The starting design, a 71-residue minibinder, lies with its first helix across a loop-rich face of hydrogenase 1 maturation protease from the PVC group. Every structure and binding outcome described here is computed, and none has been measured.

Target: MARTLILALGNPILSDDAAGWEIADRLRPRLHGRCDIVIEKESSASLDLIPRLGGFDRLLILDAIQLGQAPPGTLYRFTLEDFASTIRYSSAHDLNFASAFALGRQMGYAIPADIRIYAVEVVELRRFAEGCTPPVRNAIPGIADAIVRDLA

Starting binder: MKSKYELVAEAAGRKYGLSRPMIEEFRKVVERSGRNPSEVLDDTLKKNLPPDEYREYTEEGKPWLDRLARQ

The predicted pose of the binder on its target:
Amino acid sequence: MARTLILALGNPILSDDAAGWEIADRLRPRLHGRCDIVIEKESSASLDLIPRLGGFDRLLILDAIQLGQAPPGTLYRFTLEDFASTIRYSSAHDLNFASAFALGRQMGYAIPADIRIYAVEVVELRRFAEGCTPPVRNAIPGIADAIVRDLA
Amino acid sequence: MKSKYELVAEAAGRKYGLSRPMIEEFRKVVERSGRNPSEVLDDTLKKNLPPDEYREYTEEGKPWLDRLARQ
Repeated sequence: MARTLILALGNPILSDDAAGWEIADRLRPRLHGRCDIVIEKESSASLDLIPRLGGFDRLLILDAIQLGQAPPGTLYRFTLEDFASTIRYSSAHDLNFASAFALGRQMGYAIPADIRIYAVEVVELRRFAEGCTPPVRNAIPGIADAIVRDLA
Repeated sequence: MKSKYELVAEAAGRKYGLSRPMIEEFRKVVERSGRNPSEVLDDTLKKNLPPDEYREYTEEGKPWLDRLARQ
């Protein structure tokens, strides 16, 4: 039985940096009956996350991204390989996932074989404000729907 | 489980480009000294931010911390 961790990255007081957490909040009631899925929120992406990945076959990372190449609220679906190729501005949270996971494997930690990054194009990451800007917030229900369909 | 003070410190760190070791050192100082976490964070940011950014923090970031402390 495949076990899935949904890891929502973000900070609730940095405007659109709350996007991953708001998606997770939307997902919880939709996935409540799925015992194969665990949803966790995290405000700091650090190497301390690596030991916590053990026991999962699949990892979904929910994150905000500011590529500036699509309207706010646009959902990107990256593999770890895709994400590594955009490393310069890969995440709002300063963790190089490809390097961190490679290091974790080298140290003997079990890393999920199936890693998916759900990134949301955002407007504002640098202002103290509770919750997402309207265009990003308005997109979150559709993003949650897409994730539920992907996990069906 | 991250404390609400850590959430504010992490937000400030990301907004102003402060180092991850500085955020970890904040936590250790609070544990070792027994000092009020709000005071330690304020001192740290005052020392490390230009005056205009520190003022912005006190107006926009610190109210969030104060609200959390009253829960």

Along that helix, Leu7, Val8 and Ala11 cover the target's Pro12, Ile13 and Leu14. Glu10 hydrogen-bonds to target Ser43, Arg14 pairs with target Asp17, and Lys15 and Tyr16 rest against target Phe128. From helix 4, Trp64 reaches target Ile13 and Glu130. Each variant is compared with the reference, the best design so far, and all substitutions are in the binder.

With Leu7Ala + Glu10Val + Ala11Leu, the binder's predicted hold on the target loosens. No reliable pose emerges, so the explanation rests on the old contacts. Alanine offers less surface to target Pro12, valine cannot hydrogen-bond to target Ser43 through its side chain, and leucine may crowd target Ile13 and Leu14.

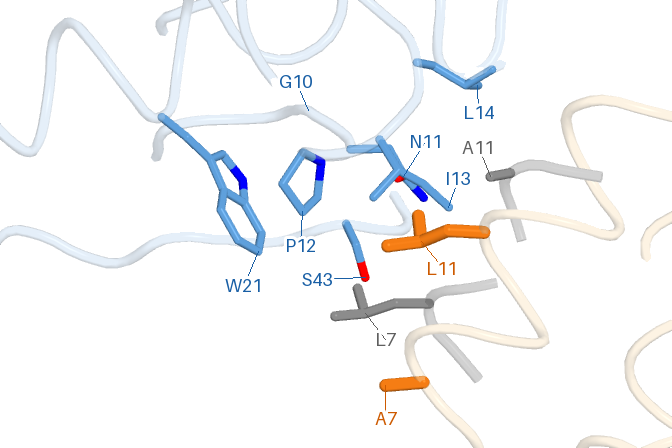
Ala11Leu and Leu7Ala near target Pro12, Ile13 and Leu14, with the variant laid onto the earlier pose (old side chains gray, new ones orange, target residues blue). Here and below, any dashes link polar atoms that lie close in one sampled model; a bond that most other predictions lack is treated as absent in the text.

Consider Ala11Glu + Arg14Gln + Tyr16Phe. Predicted affinity is greatly lowered, and the binder cannot be placed with confidence. Glutamate puts a charge where Ala11 meets hydrophobic side chains, while glutamine gives up the salt bridge to target Asp17. Either could be costly, and the lost Tyr16 hydroxyl cannot be judged separately.

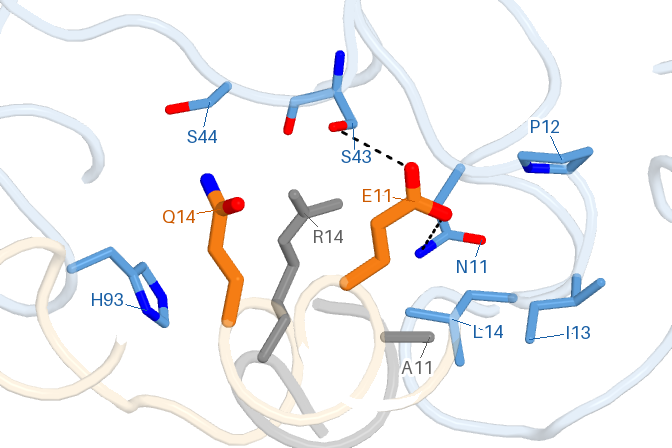
Arg14Gln and Ala11Glu with target Ile13, Leu14, Ser43 and His93.

Modeled next is Leu7His + Glu10Asp + Arg67Phe, which appears to impair binding severely. The arrangement of the complex becomes uncertain. Histidine is a more polar partner for target Pro12, and aspartate may fall short of target Ser43. Arg67 has no lasting target contact to lose.

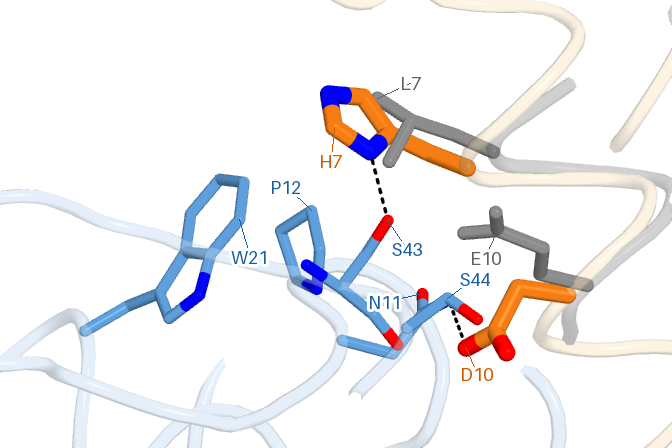
Leu7His and Glu10Asp beside target Asn11, Pro12 and Ser43.

With Arg14Lys + Lys28Glu + Leu68Met, the modeled hold tightens. Lysine keeps the salt bridge to target Asp17 and the contact with target Leu14, but drops arginine's hydrogen bonds to target Ser43, Ala92 and His93. Positions 28 and 68 stay off the interface, so the contacts do not explain the gain. This variant becomes the reference.

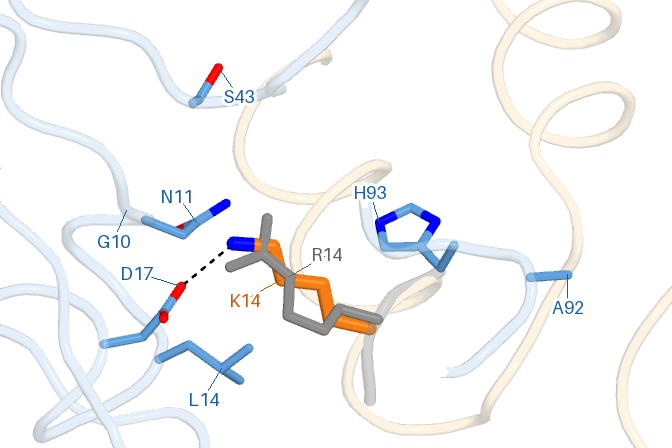
Arg14Lys among target Leu14, Asp17, Ser43, Ala92 and His93.

For Glu10Phe + Leu18Phe + Arg20Gln, predicted affinity is lowered. Phe10 leans on target Ser44 but loses the hydrogen bond to target Ser43, as does the binder's Lys2. Gln20 preserves arginine's bond to target Ser44, and position 18 stays clear of the target. The weakened polar contact with that serine loop is a plausible cause.

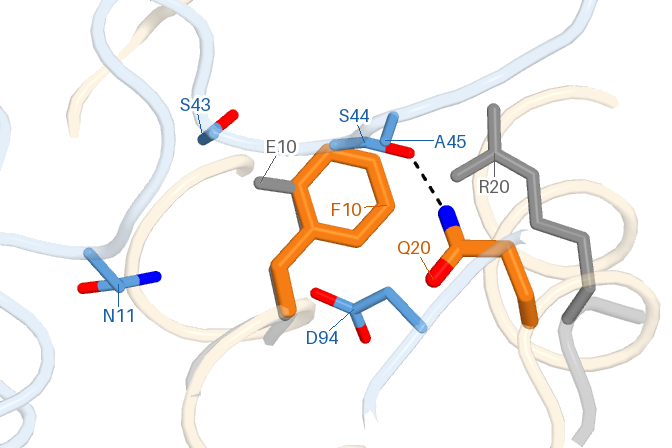
Glu10Phe and Arg20Gln near target Ser43 and Ser44.

Glu10His + Ala12Leu + Trp64Lys appears, as modeled, to impair binding. His10 retains the bond to target Ser43, and Leu12 makes fuller contact with target Phe128. Lys64, however, lies against target Phe128 and Ala129, leaving tryptophan's place on target Ile13 and Glu130. Losing that broad ring may outweigh the new contacts.

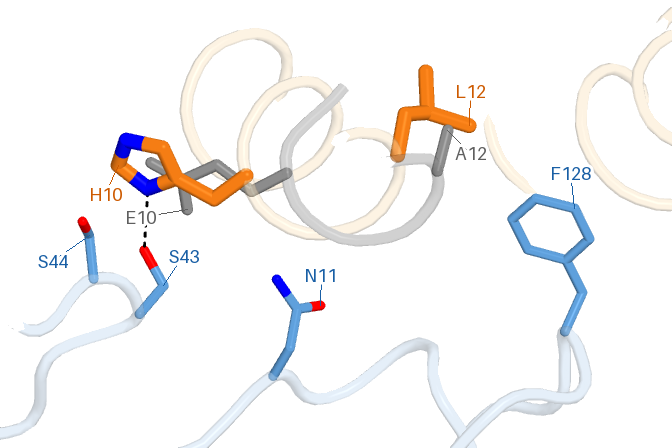
Glu10His and Ala12Leu with target Ser43, Ser44 and Phe128.

With Val8Lys + Tyr16Gln + Glu60Asp, the predicted hold loosens sharply, and no dependable complex forms. Val8 covers target Ile13 and Tyr16 meets target Phe128, so both hydrophobic contacts receive polar replacements. These seem likelier causes than shortening Glu60, which only grazes the target.

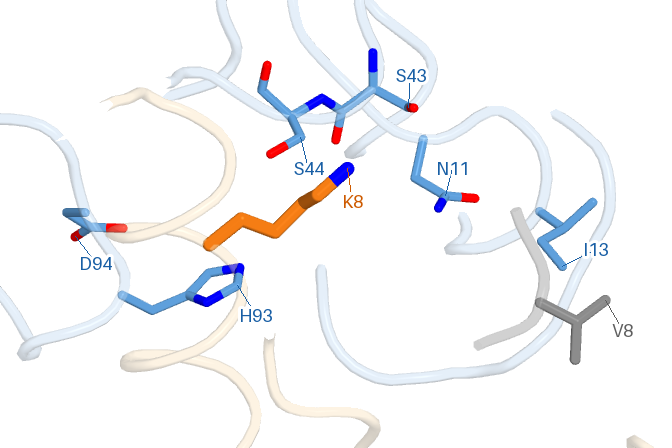
Val8Lys laid onto the earlier pose, with target Asn11, Ile13 and Ser43.

Consider Glu60Tyr alone. Computed affinity is lowered. Glutamate brushes target Phe128, whereas tyrosine finds no steady partner, so in this setting the ring adds nothing to the interface.

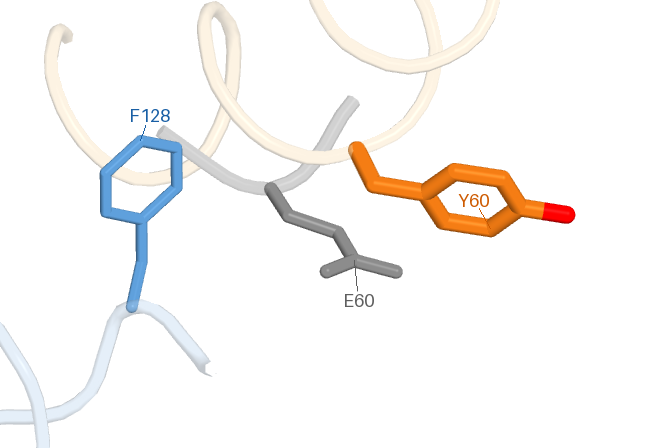
Glu60Tyr and target Phe128.

Ala11Glu, modeled by itself, appears to impair binding severely, leaving the pose undetermined. The alanine methyl is enclosed by target Ile13, Leu14 and Phe128, where a larger, charged side chain would probably be both cramped and stripped of water. This substitution could by itself account for the poor prediction when it came with Arg14Gln and Tyr16Phe.

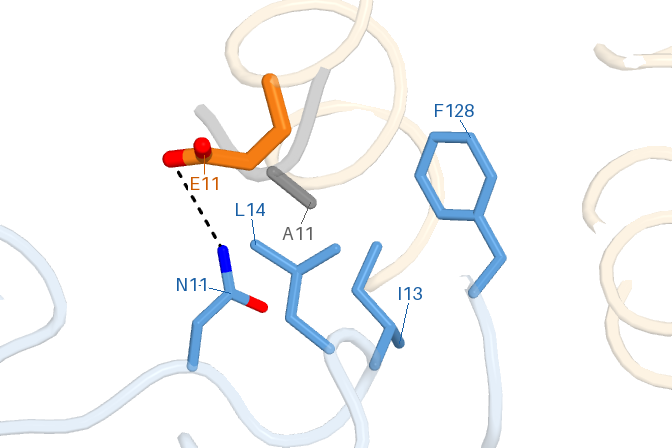
Ala11Glu with target Ile13, Leu14 and Phe128.

With Gly61Asn, the predicted hold tightens. Glycine scarcely reaches target Phe128, but asparagine lies against it, and the binder's Trp64 and Leu65 join in. Some contacts from Ala11, Lys15 and Tyr57 lapse, yet gathering helix 4 around the ring seems to be worth more. Asn61 is carried into the new reference.

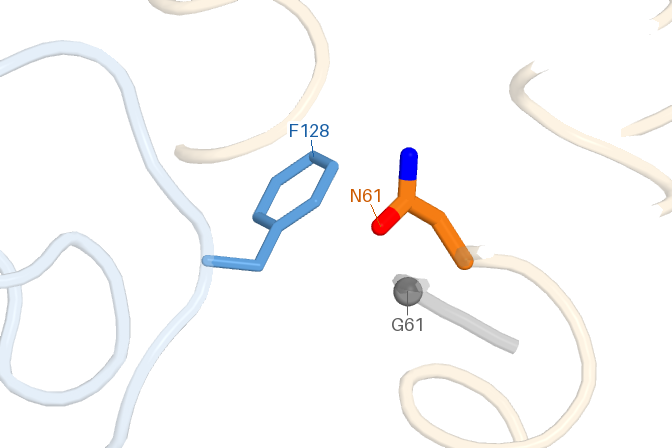
Gly61Asn beside target Phe128.

For Ala11Gln + Tyr16Arg + Leu65Lys, predicted affinity is greatly lowered, with no trustworthy placement. All three original residues touch target Phe128, and Ala11 also touches target Ile13. Long polar or charged side chains presumably make a poor lining for this hydrophobic patch.

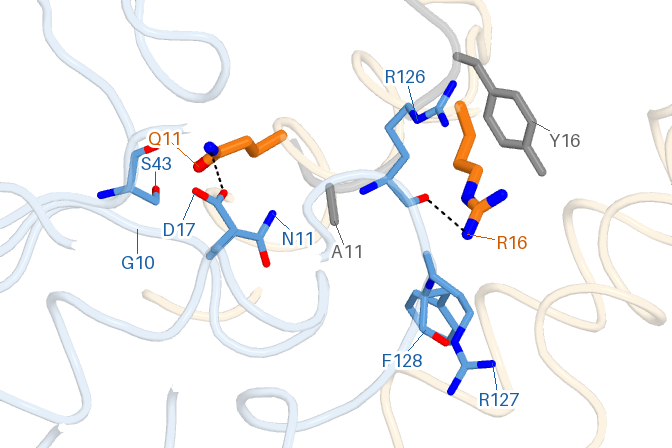
Ala11Gln and Tyr16Arg with target Asn11, Arg126, Arg127 and Phe128.

Lys2Gln + Glu10Tyr + Lys14Ala is modeled as impairing binding. Gln2 keeps the hydrogen bond to target Ser43, but Tyr10 trades its own for contact with target Ser44. Ala14 loses the salt bridge to target Asp17 and hardly reaches target Leu14. Either polar loss could contribute.

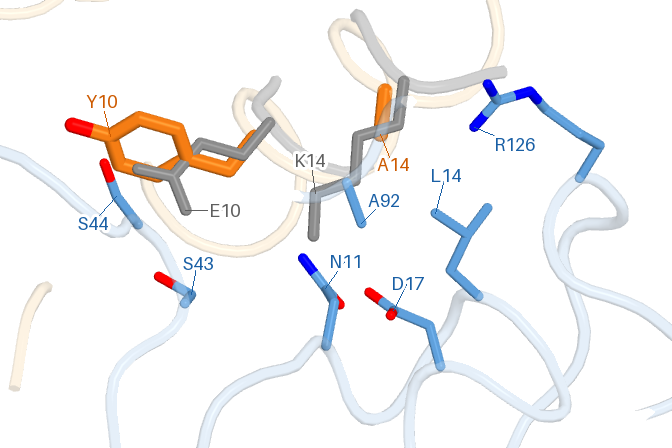
Lys14Ala and Glu10Tyr near target Leu14, Asp17, Ser43 and Ser44.

With Val8Ser + Lys14Asn + Leu65Trp, the computed hold loosens greatly, and the binder has no well-defined position. Serine offers little to target Ile13, asparagine cannot form a salt bridge with target Asp17, and tryptophan may be too large beside target Phe128.

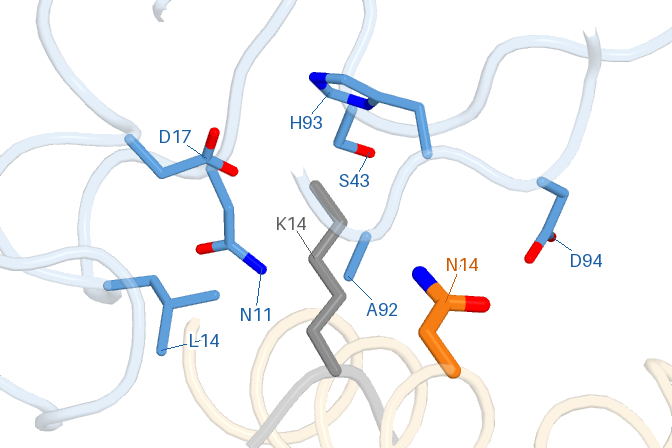
Lys14Asn with target Leu14, Asp17 and His93.

Consider Glu31Lys + Tyr57Leu + Glu60Tyr. Predicted affinity is greatly raised, and the binder shifts on the target. None of these positions has a steady contact in the reference, and Lys31 still has none. Leu57, though, now meets target Phe128, while Tyr60 lies along target Arg126 and Arg127 and hydrogen-bonds to the latter. In helix 1, Lys4 gains a salt bridge to target Glu130, and Leu7 takes over target Ile13 from Val8 and Ala11.

Glu60Tyr alone was unfavorable earlier, so its fit here probably depends on its surroundings, perhaps the smaller Leu57 or the Asn61 acquired since. All three substitutions pass into the reference.

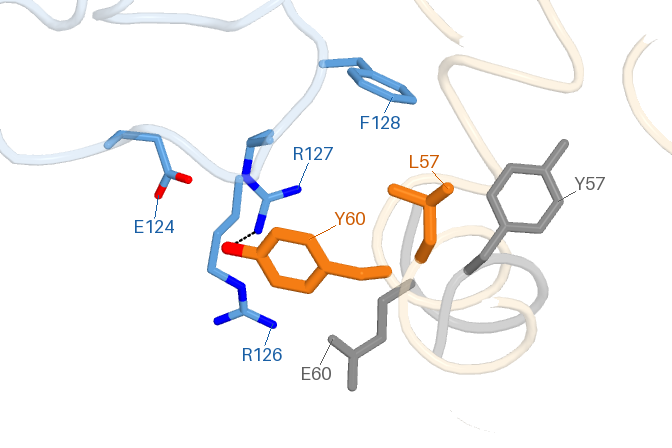
Glu60Tyr and Tyr57Leu with target Arg126, Arg127 and Phe128, the old binder laid onto the new pose.

Modeled next is Val8Leu + Leu57Met + Leu65Tyr, which appears to impair binding severely. Leu8 adds target Ile13 to its contact with target Phe128, but Met57 only skims that ring and Tyr65 leaves it. Tyr16 gains contacts there, while Glu10 loses some with the target's serine loop. The leucines at 57 and 65 seem to fit better than their replacements.

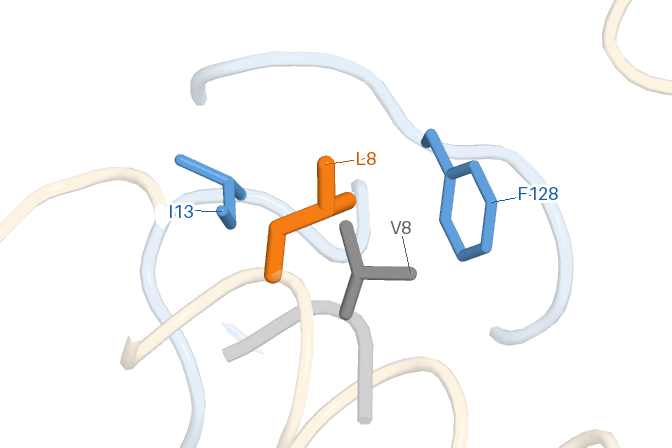
Val8Leu with target Ile13 and Phe128.

With Leu7Met + Leu65Ile + Arg67Lys, the predicted hold loosens sharply, and no convincing pose remains. The chemistry is conservative, but each original residue is engaged: Leu7 with target Asn11, Pro12 and Ile13, Leu65 with target Phe128, and Arg67 in a salt bridge with target Glu130. Side-chain shape and reach may matter as much as class here.

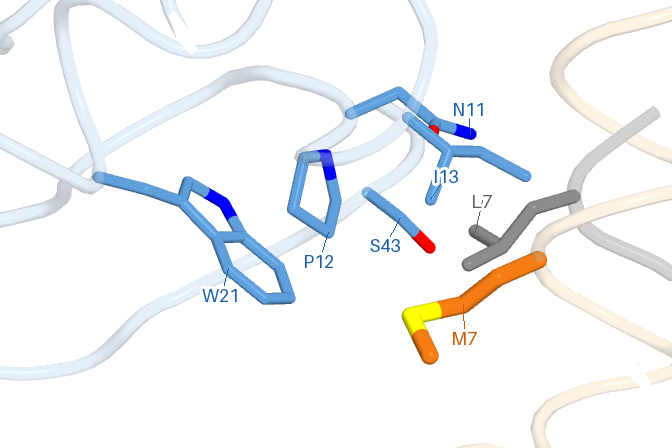
Leu7Met against target Asn11, Pro12 and Ile13.

The best design overall carries Arg14Lys + Lys28Glu + Glu31Lys + Tyr57Leu + Glu60Tyr + Gly61Asn + Leu68Met. It is predicted to bind far better than the start, with a confidently modeled interface.

Final binder: MKSKYELVAEAAGKKYGLSRPMIEEFREVVKRSGRNPSEVLDDTLKKNLPPDEYRELTEYNKPWLDRMARQ

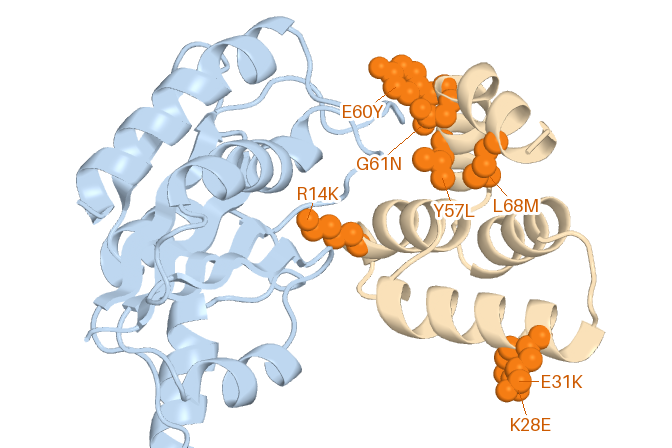
The final complex, with the target pale blue, the binder pale orange and side chains that differ from the start as orange spheres.

The predictions favor a close hydrophobic fit around target Phe128, supplied by the binder's Val8, Leu57, Trp64 and Leu65. Asn61 adds contact with the ring and hydrogen bonds to the target backbone at Arg126 and Phe128. In this setting, tyrosine at binder position 60 suits the target's neighboring arginines. Over the target loop from Asn11 to Leu14, the preference is for leucine at binder position 7 and a small alanine at 11.

Polar side chains complete the rim. The binder's Lys2 and Glu10 hydrogen-bond to the target's Ser43 loop, Lys4 and Arg67 pair with target Glu130, Arg20 with target Asp48, and Glu56 with target Arg126. A basic residue at binder position 14 looks useful in the earlier pose, although it is not among the final contacts.

The clearest thing to avoid is glutamate at binder position 11. Variants that enlarge that residue in other ways, or replace Leu7, Val8, Glu10, Trp64 or Leu65, are also predicted to bind less well, though those substitutions only ever come in combination.